# Nanobody against a biotin carboxyl carrier protein: reading the interface swap by swap

The target is the biotin carboxyl carrier protein of acetyl-CoA carboxylase from a Planctomycetota bacterium, possibly one domain of it. This protein carries the biotin used in the first committed step of fatty acid synthesis. The binder is a nanobody. Every structure here is a model, and every effect on binding is a prediction drawn from such models, not a measurement.

Target sequence: MGTGVEGLCQCAAQAGRFYRRPEPQAPTYVQEGDEVQAGRTIGLIEVMKTFTPIRYEPGNHLPNPARIVRFFVDDGGDVEEGQALVEVQPLEAERGT

Starting nanobody: QVQLQESGGGLVQPGGSLRLSCTASESTDNIFLTGWYRQISGKERELVARIWNSGTPPDYSDSVKGRFTITRDNTKNTVYLQMNSLKRGDTAVYYCNAYEDDEYDLSEIWGQGTQVTVSS

Folding the sequences together gives this model.
């Protein structure tokens, strides 16, 4: 459950500094509107100068696949354990032509 | 999997210099960050210096700024740490570390470590 936000959110599993990209001049791992599946790297968290990947982890409560709606934290933002990182939504069912 | 091999450690007098090398076993195309960490006896491992694959300036710990220089030679898959004006407090095991990313498989890679001893 996200920290005070509505909707379907993946939250930080640990406190640290959040990054949306592997290095300052690289593109983001994912962008708003992108489709993602379980295991897709969506960011990094830095704790004590060590990076750990943040992967899309839908578990039992988030859709898989999903569409990225928005990130609540951008590069260099500090996060706390349990803080919402990203909002997702289910892919809409395809309708007939 | 990429493996890292450190070399260049040894015994040196205070005020002396050493150059450490960290060579990757394979292509480093997906490595975005390489660095040196050290473990002083009785303490936790700490960052010394790190260098990005891009043009971003290297990051140094305050304790080594102005004395150590990290550089990269992509043609040799090697990152160097030039250590000048060494102090007894620099005595540690120095570890090379790298982060490799290929979209779905982000890996942290550590070398075996090389001992640096600063003693008279």
């Amino acid at each position: 459950m996200g920290t005070g936000v509505e909707g379907l959110c993946q939250c930080a599993a640990q406190a640290g500094r959040f990054y949306r990209r592997p290095e300052p001049q690289a593109p983001t791992y994912v962008q708003e509107g992108d489709e993602v599946q379980a295991g897709r790297t969506i960011g990094l968290i830095e704790v004590m100068k060590t990076f750990t990947p943040i992967r899309y982890e839908p578990g039992n409560h988030l859709p898989n696949p999903a569409r990225i709606v928005r990130f609540f934290v951008d590069d260099g933002g500090d996060v706390e354990e349990g803080q919402a990182l990203v909002e997702v939504q289910p892919l809409e069912a395809e309708r007939g032509t | 999997q990429v493996q890292l091999q450190e070399s260049g450690g040894g015994l040196v007098q205070p005020g002396g210099s050493l150059r450490l090398s960290c060579t990757a076993s394979e292509s480093t195309d997906n490595i975005f960050l390489t660095g040196w960490y050290r473990q002083i006896s009785g303490k936790e491992r700490e960052l010394v210096a790190r260098i990005w694959n891009s043009g971003t300036p290297p990051d140094y710990s305050d304790s080594v700024k102005g004395r150590f220089t990290i550089t990269r030679d992509n043609t040799k898959n090697t990152v160097y740490l030039q250590m000048n004006s060494l102090k007894r407090g620099d005595t540690a095991v120095y570890y090379c570390n790298a982060y490799e990313d290929d979209e779905y498989d982000l890996s942290e890679i550590w070398g075996q470590g090389t001992q640096v001893t600063v003693s008279s």

Numbering is sequential along each chain, so it won't match the usual antibody schemes.

The site on the target mixes greasy and charged ground. L44, F51 and P53 offer hydrophobic surface, with P22, E23 and P24 on a loop to one side. E46 and K49 put opposite charges close together, while Y29, R40, T41 and R55 lie under the nanobody's CDR3. In the starting model, F32 and L33 (CDR1) cover P22, L44 and F51. R50, W52 and S54 (CDR2) handle E46 and the E23 loop, and Y99, D101, Y104 and L106 (CDR3) cover the rest. This design is the first template. Each mutant below is compared with the template of the moment.

## 1. S54N with Y104Q

This mutant swaps S54 in CDR2 for asparagine and Y104 in CDR3 for glutamine. It is predicted to bind more weakly, so the template stays. In the template, S54 hydrogen-bonds to the target's E23 through both side chain and backbone and touches Q25. Y104 lies against R40, and its backbone bonds to R55. The mutant's model is too uncertain to show what replaces these contacts. Asparagine is bulkier than serine and may fit less easily beside E23, but the pair can't be separated here.

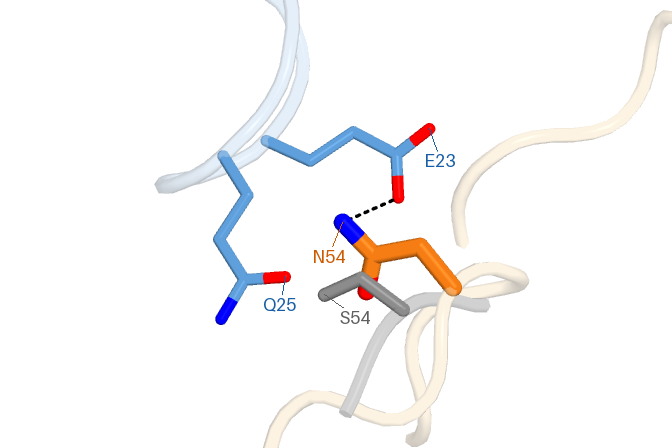
Close-up of S54N with the target's E23 and Q25; the old side chain is gray, the new one orange and the target's residues blue. Here and below, any dashes link polar atoms that lie close in one sampled model; some don't hold up in repeat predictions, and the text doesn't count them.

## 2. F32H with D59L

Here F32 in CDR1 becomes histidine and D59 in CDR2 becomes leucine. The pair is expected to hurt binding, and the template is unchanged. F32 rests on the target's P22 and L44, a greasy spot, whereas D59 only grazes K49. No reliable placement emerges for either new side chain. A plausible reason is that histidine, smaller and more polar than phenylalanine, suits P22 and L44 less well.

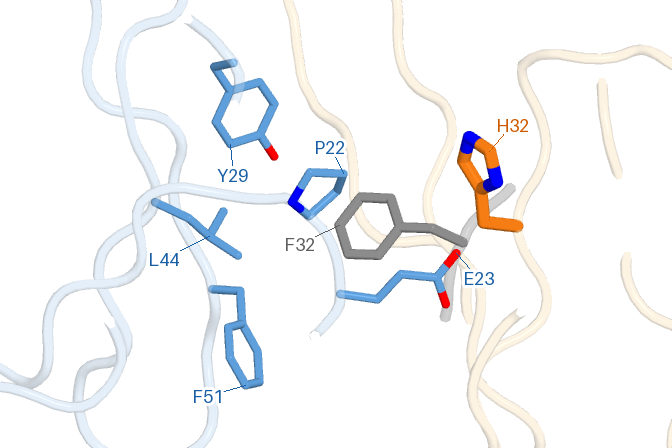
Close-up of F32H with the target's P22, E23, Y29, L44 and F51.

## 3. R50K with L106M

R50 in CDR2 is swapped for lysine, and L106 in CDR3 for methionine. The prediction is deleterious, so neither swap is kept. R50 forms a salt bridge with the target's E46 while sitting near the like-charged K49; L106 covers L44 and P53. The new contacts can't be read with confidence. Lysine keeps the positive charge and methionine stays hydrophobic, so broad chemical class doesn't explain the loss.

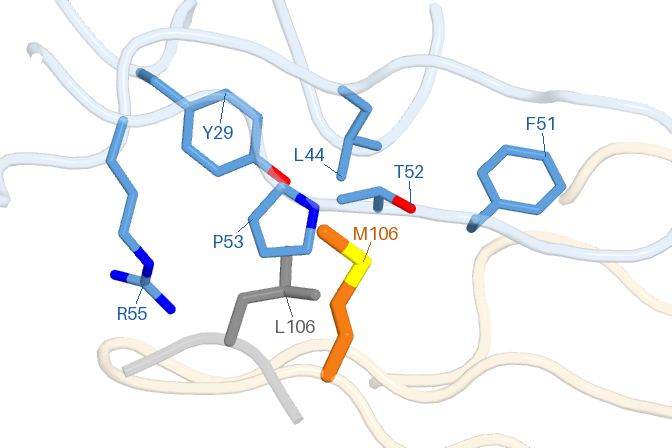
Close-up of L106M with the target's Y29, L44, F51, T52, P53 and R55.

## 4. D101H with E103P

Both swaps fall in CDR3: D101 to histidine and E103 to proline. The mutant is predicted to bind more weakly, and the template holds. D101 sits against the target's Y29, while E103 has no steady partner. The model gives no dependable view of the altered loop. Proline restricts the backbone, so it may disturb the loop even where no contact is at stake, though the histidine could equally be responsible.

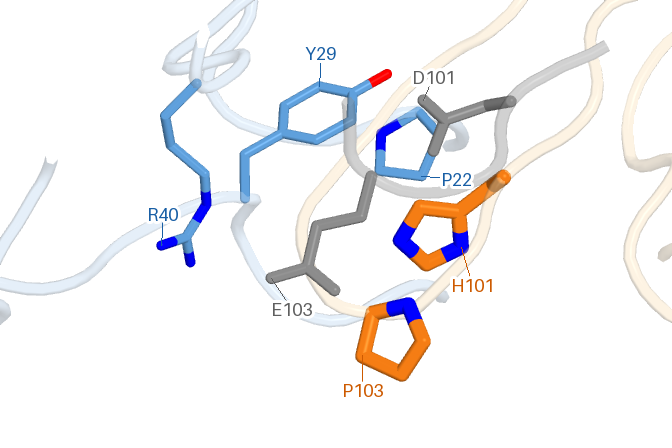
Close-up of D101H and E103P with the target's P22, Y29 and R40.

## 5. L33F with S54L

L33 in CDR1 goes to phenylalanine and S54 in CDR2 to leucine. This is expected to hurt, and the template carries on. L33 lies on the target's F51; S54 makes its hydrogen bonds to E23 and touches Q25. What the new side chains do remains unresolved. One likely problem is leucine, a bulky greasy group beside an acidic residue, but L33F isn't cleared either.

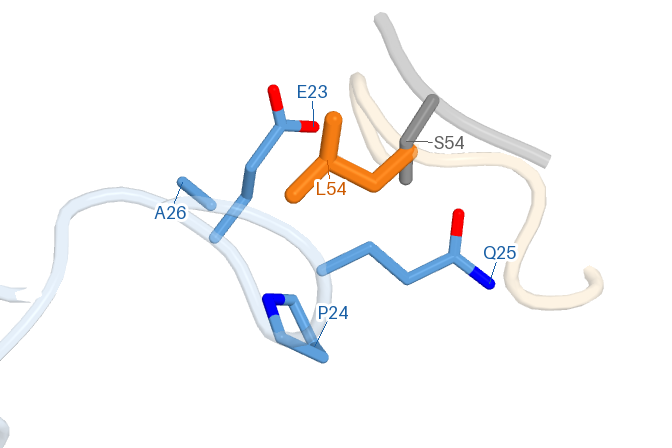
Close-up of S54L, with the mutant laid onto the template's pose, and the target's E23, P24, Q25 and A26.

## 6. D101E with D105G

Two CDR3 aspartates change, D101 to glutamate and D105 to glycine. The combination is predicted to be deleterious and isn't carried forward. D101 touches the target's Y29, and D105 has only a marginal contact with R55. The mutant model is not firm enough to compare in detail. Glutamate keeps the negative charge but is longer, so if D101E is the culprit, fit is a likelier issue than charge.

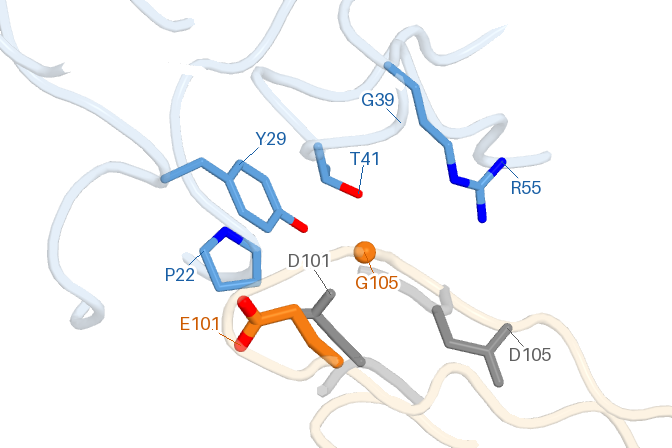
Close-up of D101E and D105G with the target's P22, Y29, G39, T41 and R55.

## 7. R50H with E108L

R50 in CDR2 becomes histidine, and E108 in CDR3 becomes leucine. Predicted binding weakens, leaving the template as it was. R50 holds the salt bridge to the target's E46, while E108 makes only slight contact with T50. The replacement contacts are unclear. Histidine is mostly uncharged at neutral pH, so it is probably a poorer partner for E46 than arginine.

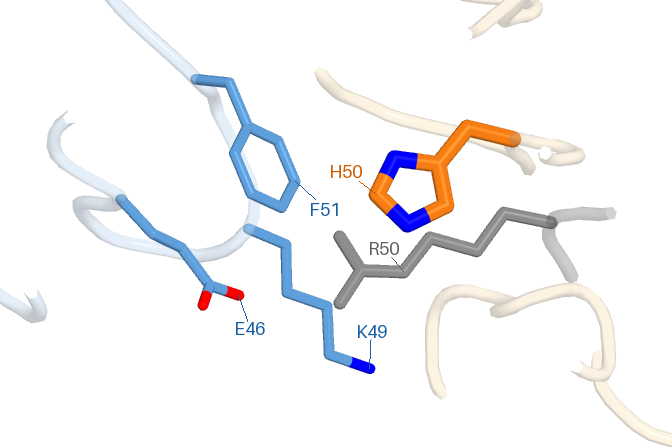
Close-up of R50H with the target's E46, K49 and F51.

## 8. W52M with G55T

In CDR2, W52 is swapped for methionine and G55 for threonine. The mutant is expected to do worse than the template, which stays in place. W52 spreads over the target's E23 and P24; G55 has a fleeting contact with Q25. Neither new residue can be placed with confidence. Methionine lacks tryptophan's broad aromatic face, which may leave this loop less well covered.

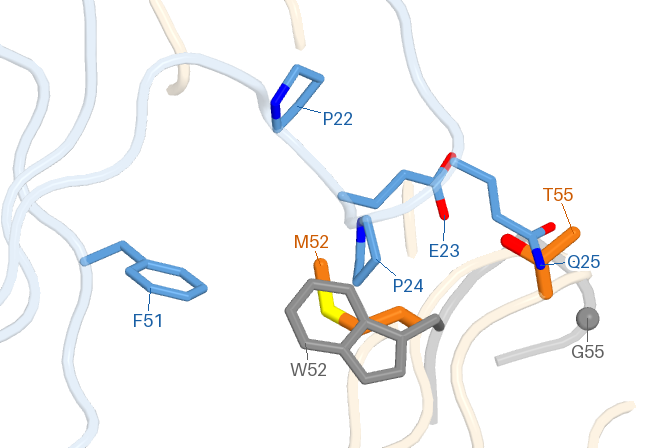
Close-up of W52M and G55T, with the mutant laid onto the template's pose, and the target's P22, E23, P24, Q25 and F51.

## 9. L33A with Y99F

L33 in CDR1 shrinks to alanine, and Y99 in CDR3 becomes phenylalanine. The prediction is weaker binding, so both swaps are dropped. Both residues meet the target's F51: L33 by packing, Y99 by packing and by a side-chain hydrogen bond to the F51 backbone. The model can't say how F51 is covered afterwards. Phenylalanine keeps the ring but can't make that hydrogen bond, and alanine offers less surface. Either could contribute.

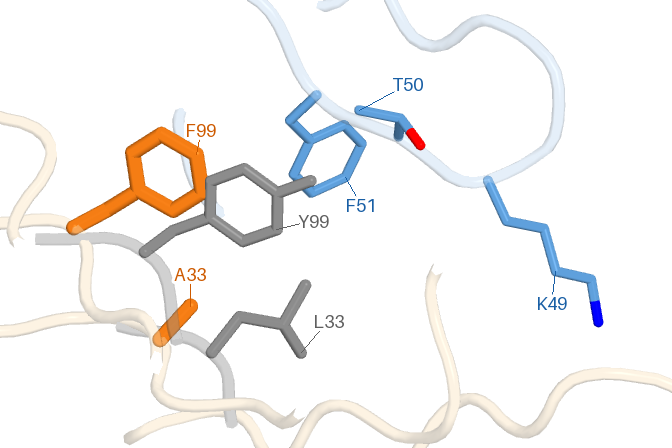
Close-up of Y99F and L33A with the target's K49, T50 and F51.

## 10. D101H with L106V

D101H returns, now paired with L106V, also in CDR3. It is predicted to be deleterious again, and the template is retained. D101 rests against the target's Y29, and L106 covers L44 and P53. The mutant's own contacts stay out of focus. Histidine trades a small acid for a bulkier ring, which may suit the spot by Y29 less well, but the valine could share the blame.

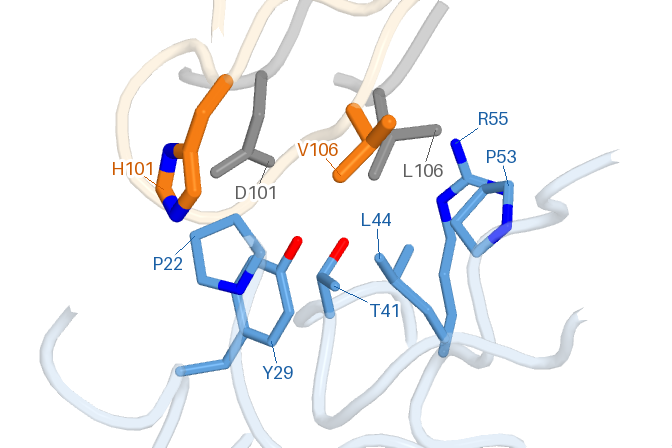
Close-up of L106V and D101H with the target's P22, Y29, T41, L44, P53 and R55.

## 11. N53W with E108D

N53 in CDR2 is swapped for tryptophan, and E108 in CDR3 for aspartate. Binding is expected to suffer, so the template remains. Both original residues are peripheral: N53 brushes the target's E23 and E108 brushes T50. No trustworthy new contact appears. Tryptophan is far larger than asparagine and may crowd the E23 loop, though the lost contacts are too slight to explain the result.

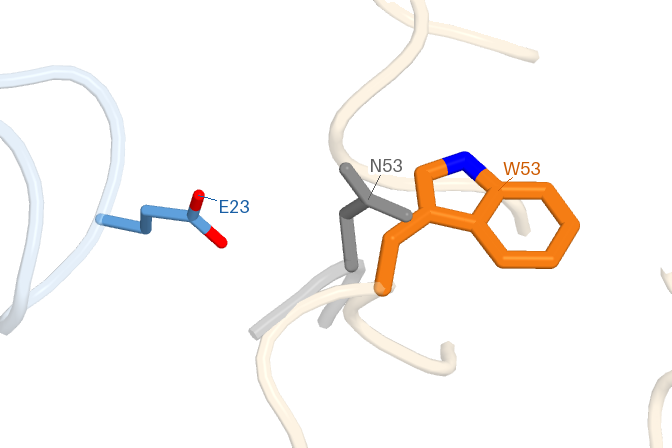
Close-up of N53W with the target's E23.

## 12. F32E with L106M

F32 in CDR1 becomes glutamate, alongside L106M in CDR3. The mutant is predicted to bind more weakly, and the template doesn't move. F32 covers the target's P22 and L44, and L106 covers L44 and P53, so both swaps touch the same greasy patch. Their new positions are uncertain. Placing a charged group against hydrophobic residues is usually costly, which makes F32E a reasonable suspect without clearing L106M.

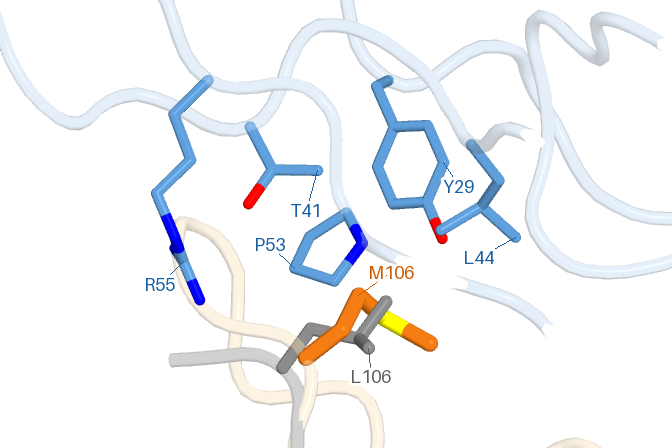
Close-up of L106M, with the mutant laid onto the template's pose, and the target's Y29, T41, L44, P53 and R55.

## 13. F32W with L106T

F32 in CDR1 is swapped for tryptophan and L106 in CDR3 for threonine. This mutant is predicted to bind more tightly and becomes the new template. W32 keeps F32's contacts with the target's P22 and L44 and adds F51. T106 gives up L44 but keeps P53, gains a side-chain hydrogen bond to T41, and bonds through its backbone to R55. Nearby, Y104 exchanges its backbone bond to R55 for one with the T41 backbone. A larger aromatic face and a polar group near T41 both look helpful, but the gain belongs to the pair.

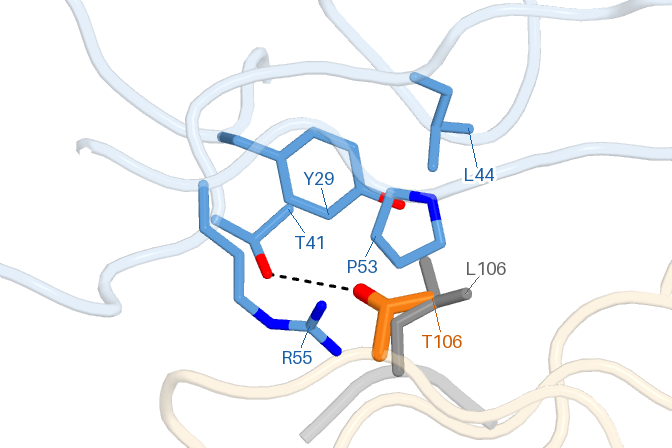
Close-up of L106T with the target's Y29, T41, L44, P53 and R55.

## 14. L33I with R50S

On the new template, L33 in CDR1 becomes isoleucine and R50 in CDR2 becomes serine. The predicted loss is large, so the template stays. R50 now pairs with the target's E46 and also hydrogen-bonds to the K49 backbone, while L33 still lies on F51. The mutant has no reliable pose. Serine is short and uncharged, so it can't replace the salt bridge, which probably matters more than the subtle change from leucine to isoleucine.

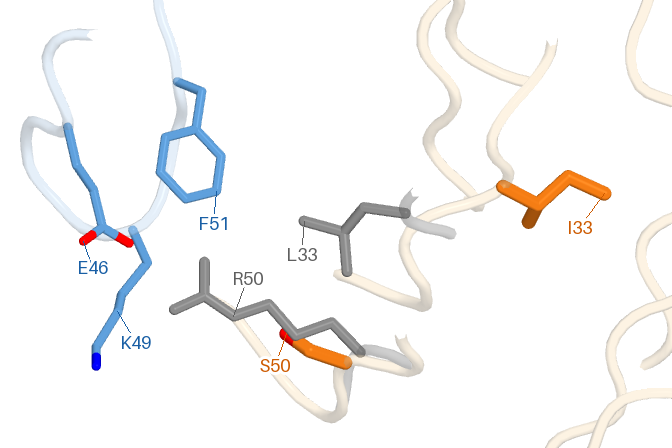
Close-up of R50S and L33I, with the mutant laid onto the template's pose, and the target's E46, K49 and F51.

## 15. Y99N with D101F

In CDR3, Y99 is swapped for asparagine and D101 for phenylalanine. Binding is expected to be hurt badly, and the template is kept. Y99 packs on the target's F51 and bonds to its backbone; D101 both touches and hydrogen-bonds to Y29. The mutant's interface can't be read reliably. Asparagine has no aromatic ring to set against F51, and phenylalanine can't keep the side-chain hydrogen bond to Y29, so both swaps are suspects.

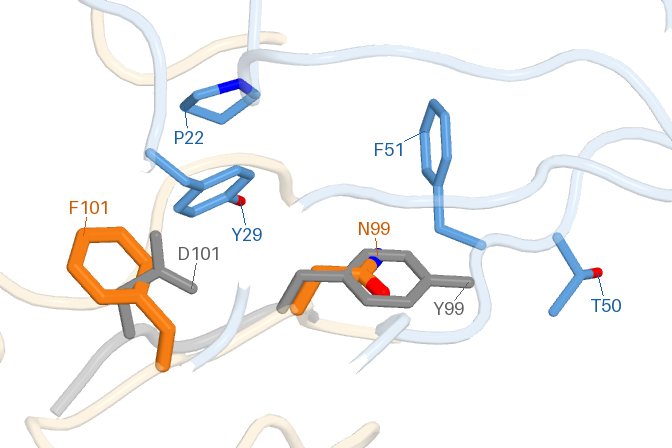
Close-up of D101F and Y99N, with the mutant laid onto the template's pose, and the target's P22, Y29, T50 and F51.

## 16. S54G with D101N

S54 in CDR2 becomes glycine, and D101 in CDR3 becomes asparagine. The pair is predicted to weaken binding, so the template is unchanged. This time the new contacts are visible. G54 replaces the serine side chain's hydrogen bond to the target's E23 with one from its backbone, and N101 keeps both the hydrogen bond and the packing on Y29. The contacts therefore don't account for the loss. Asparagine does remove a negative charge, which may matter.

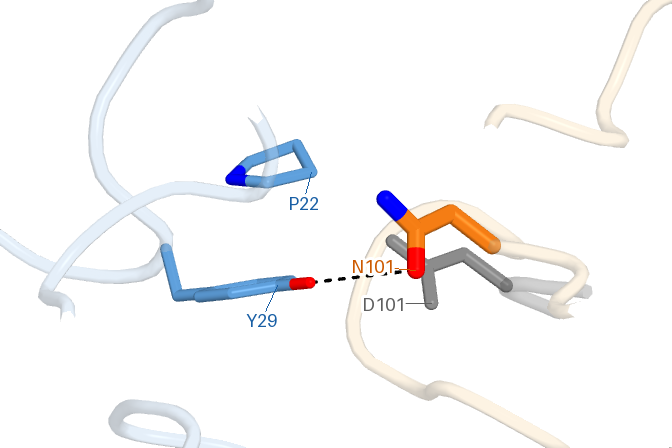
Close-up of D101N with the target's P22 and Y29.

## 17. Y104Q with D105Y

Y104 and D105, neighbors in CDR3, become glutamine and tyrosine. The mutant is predicted to be beneficial and takes over as the template. Q104 still lies on the target's R40 and keeps the backbone pairing with T41, losing only an extra backbone hydrogen bond to T41. D105 had a salt bridge with R55; Y105 gives that up and packs on G39 instead. The contact list alone doesn't explain a gain, but it suggests that the R55 salt bridge is dispensable.

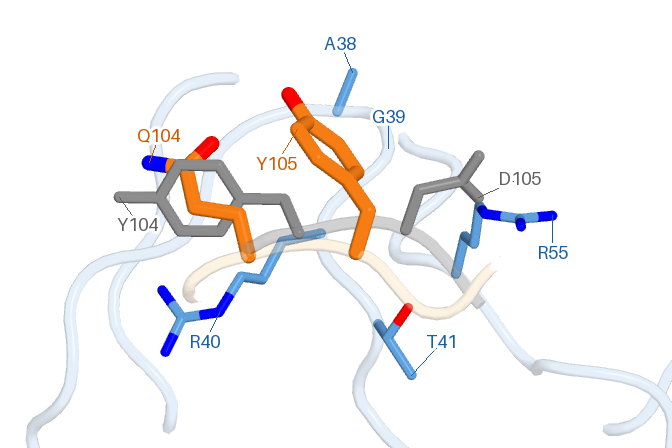
Close-up of Y104Q and D105Y with the target's A38, G39, R40, T41 and R55.

## 18. S54G with Y105R

S54G returns in CDR2, now with Y105 in CDR3 swapped for arginine. Tighter binding is predicted, and this mutant becomes the template. G54 again bonds to the target's E23 through its backbone instead of a side chain, and R105 stays packed on G39. W52 also gains a side-chain hydrogen bond to the P22 backbone. Glycine's small size may let CDR2 sit well against this loop, though the gain can't be assigned to either swap.

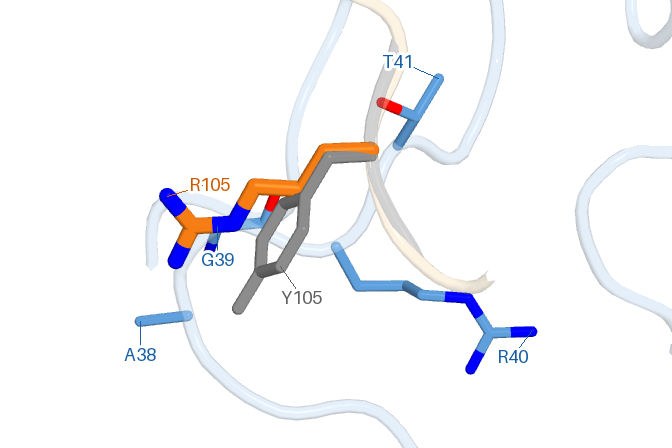
Close-up of Y105R with the target's A38, G39, R40 and T41.

## 19. W32Y with Q104W

W32 in CDR1 becomes tyrosine, and Q104 in CDR3 becomes tryptophan. The mutant is predicted to bind much more weakly, and the template stands. W32 covers the target's P22, L44 and F51. Q104 packs on and hydrogen-bonds to R40 while its backbone pairs with T41. The mutant's pose is not dependable. Tyrosine is smaller and more polar than tryptophan, so it may cover the greasy patch less fully, while the bulk of W104 is a second possible cause.

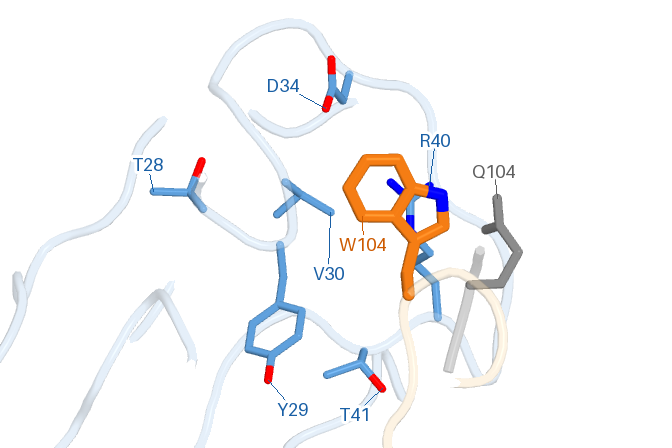
Close-up of Q104W, with the mutant laid onto the template's pose, and the target's T28, Y29, V30, D34, R40 and T41.

## The design that comes out on top

The best design is the mutant from trial 18, which carries F32W, S54G, Y104Q, D105R and L106T relative to the start. Its predicted improvement over the starting nanobody is large, although confidence in the modeled interface is only moderate.

Final nanobody: QVQLQESGGGLVQPGGSLRLSCTASESTDNIWLTGWYRQISGKERELVARIWNGGTPPDYSDSVKGRFTITRDNTKNTVYLQMNSLKRGDTAVYYCNAYEDDEQRTSEIWGQGTQVTVSS

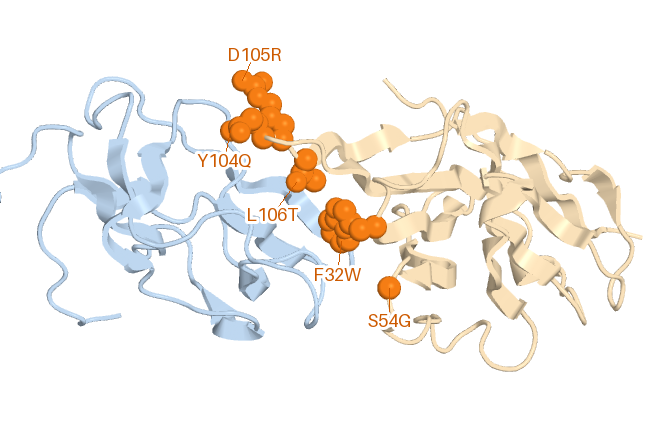
The whole final complex, with the target in pale blue, the binder in pale orange, and the side chains that differ from the start as orange spheres.

## What this target wants from a binder

The predictions favor a large aromatic at binder position 32, over the target's P22, L44 and F51. Tryptophan appears in the improved designs, while mutants with histidine, glutamate or tyrosine there all fare worse, each alongside another swap. L33 and Y99 also cover F51, and no mutant that changes either one improves. Keeping a mid-sized greasy residue at 33 and a tyrosine at 99 is the safer choice.

At position 50, arginine is favored opposite E46. Lysine, histidine and serine all appear in weaker mutants, so positive charge alone may not be enough. D101, beside Y29, looks similarly hard to replace: glutamate, histidine, phenylalanine and asparagine all come with losses, even when asparagine keeps the contacts. W52 is worth keeping over the E23 loop, though it is tested only once.

Other positions have more room. At 54, glycine is compatible with a gain, while asparagine and leucine appear only in weaker mutants, so small looks better than bulky. At 104, glutamine works beside R40 in the improved designs, and tryptophan is a risk. Position 105 doesn't need its original acid: tyrosine and then arginine, both packing on G39, appear in successive gains. At 106, threonine near T41 and P53 is favored over methionine or valine.

What to avoid, on these predictions, is charge against the greasy patch, loss of the arginine facing E46, and extra bulk near E23. Because the swaps always came in pairs, these are preferences to test one at a time, not settled rules.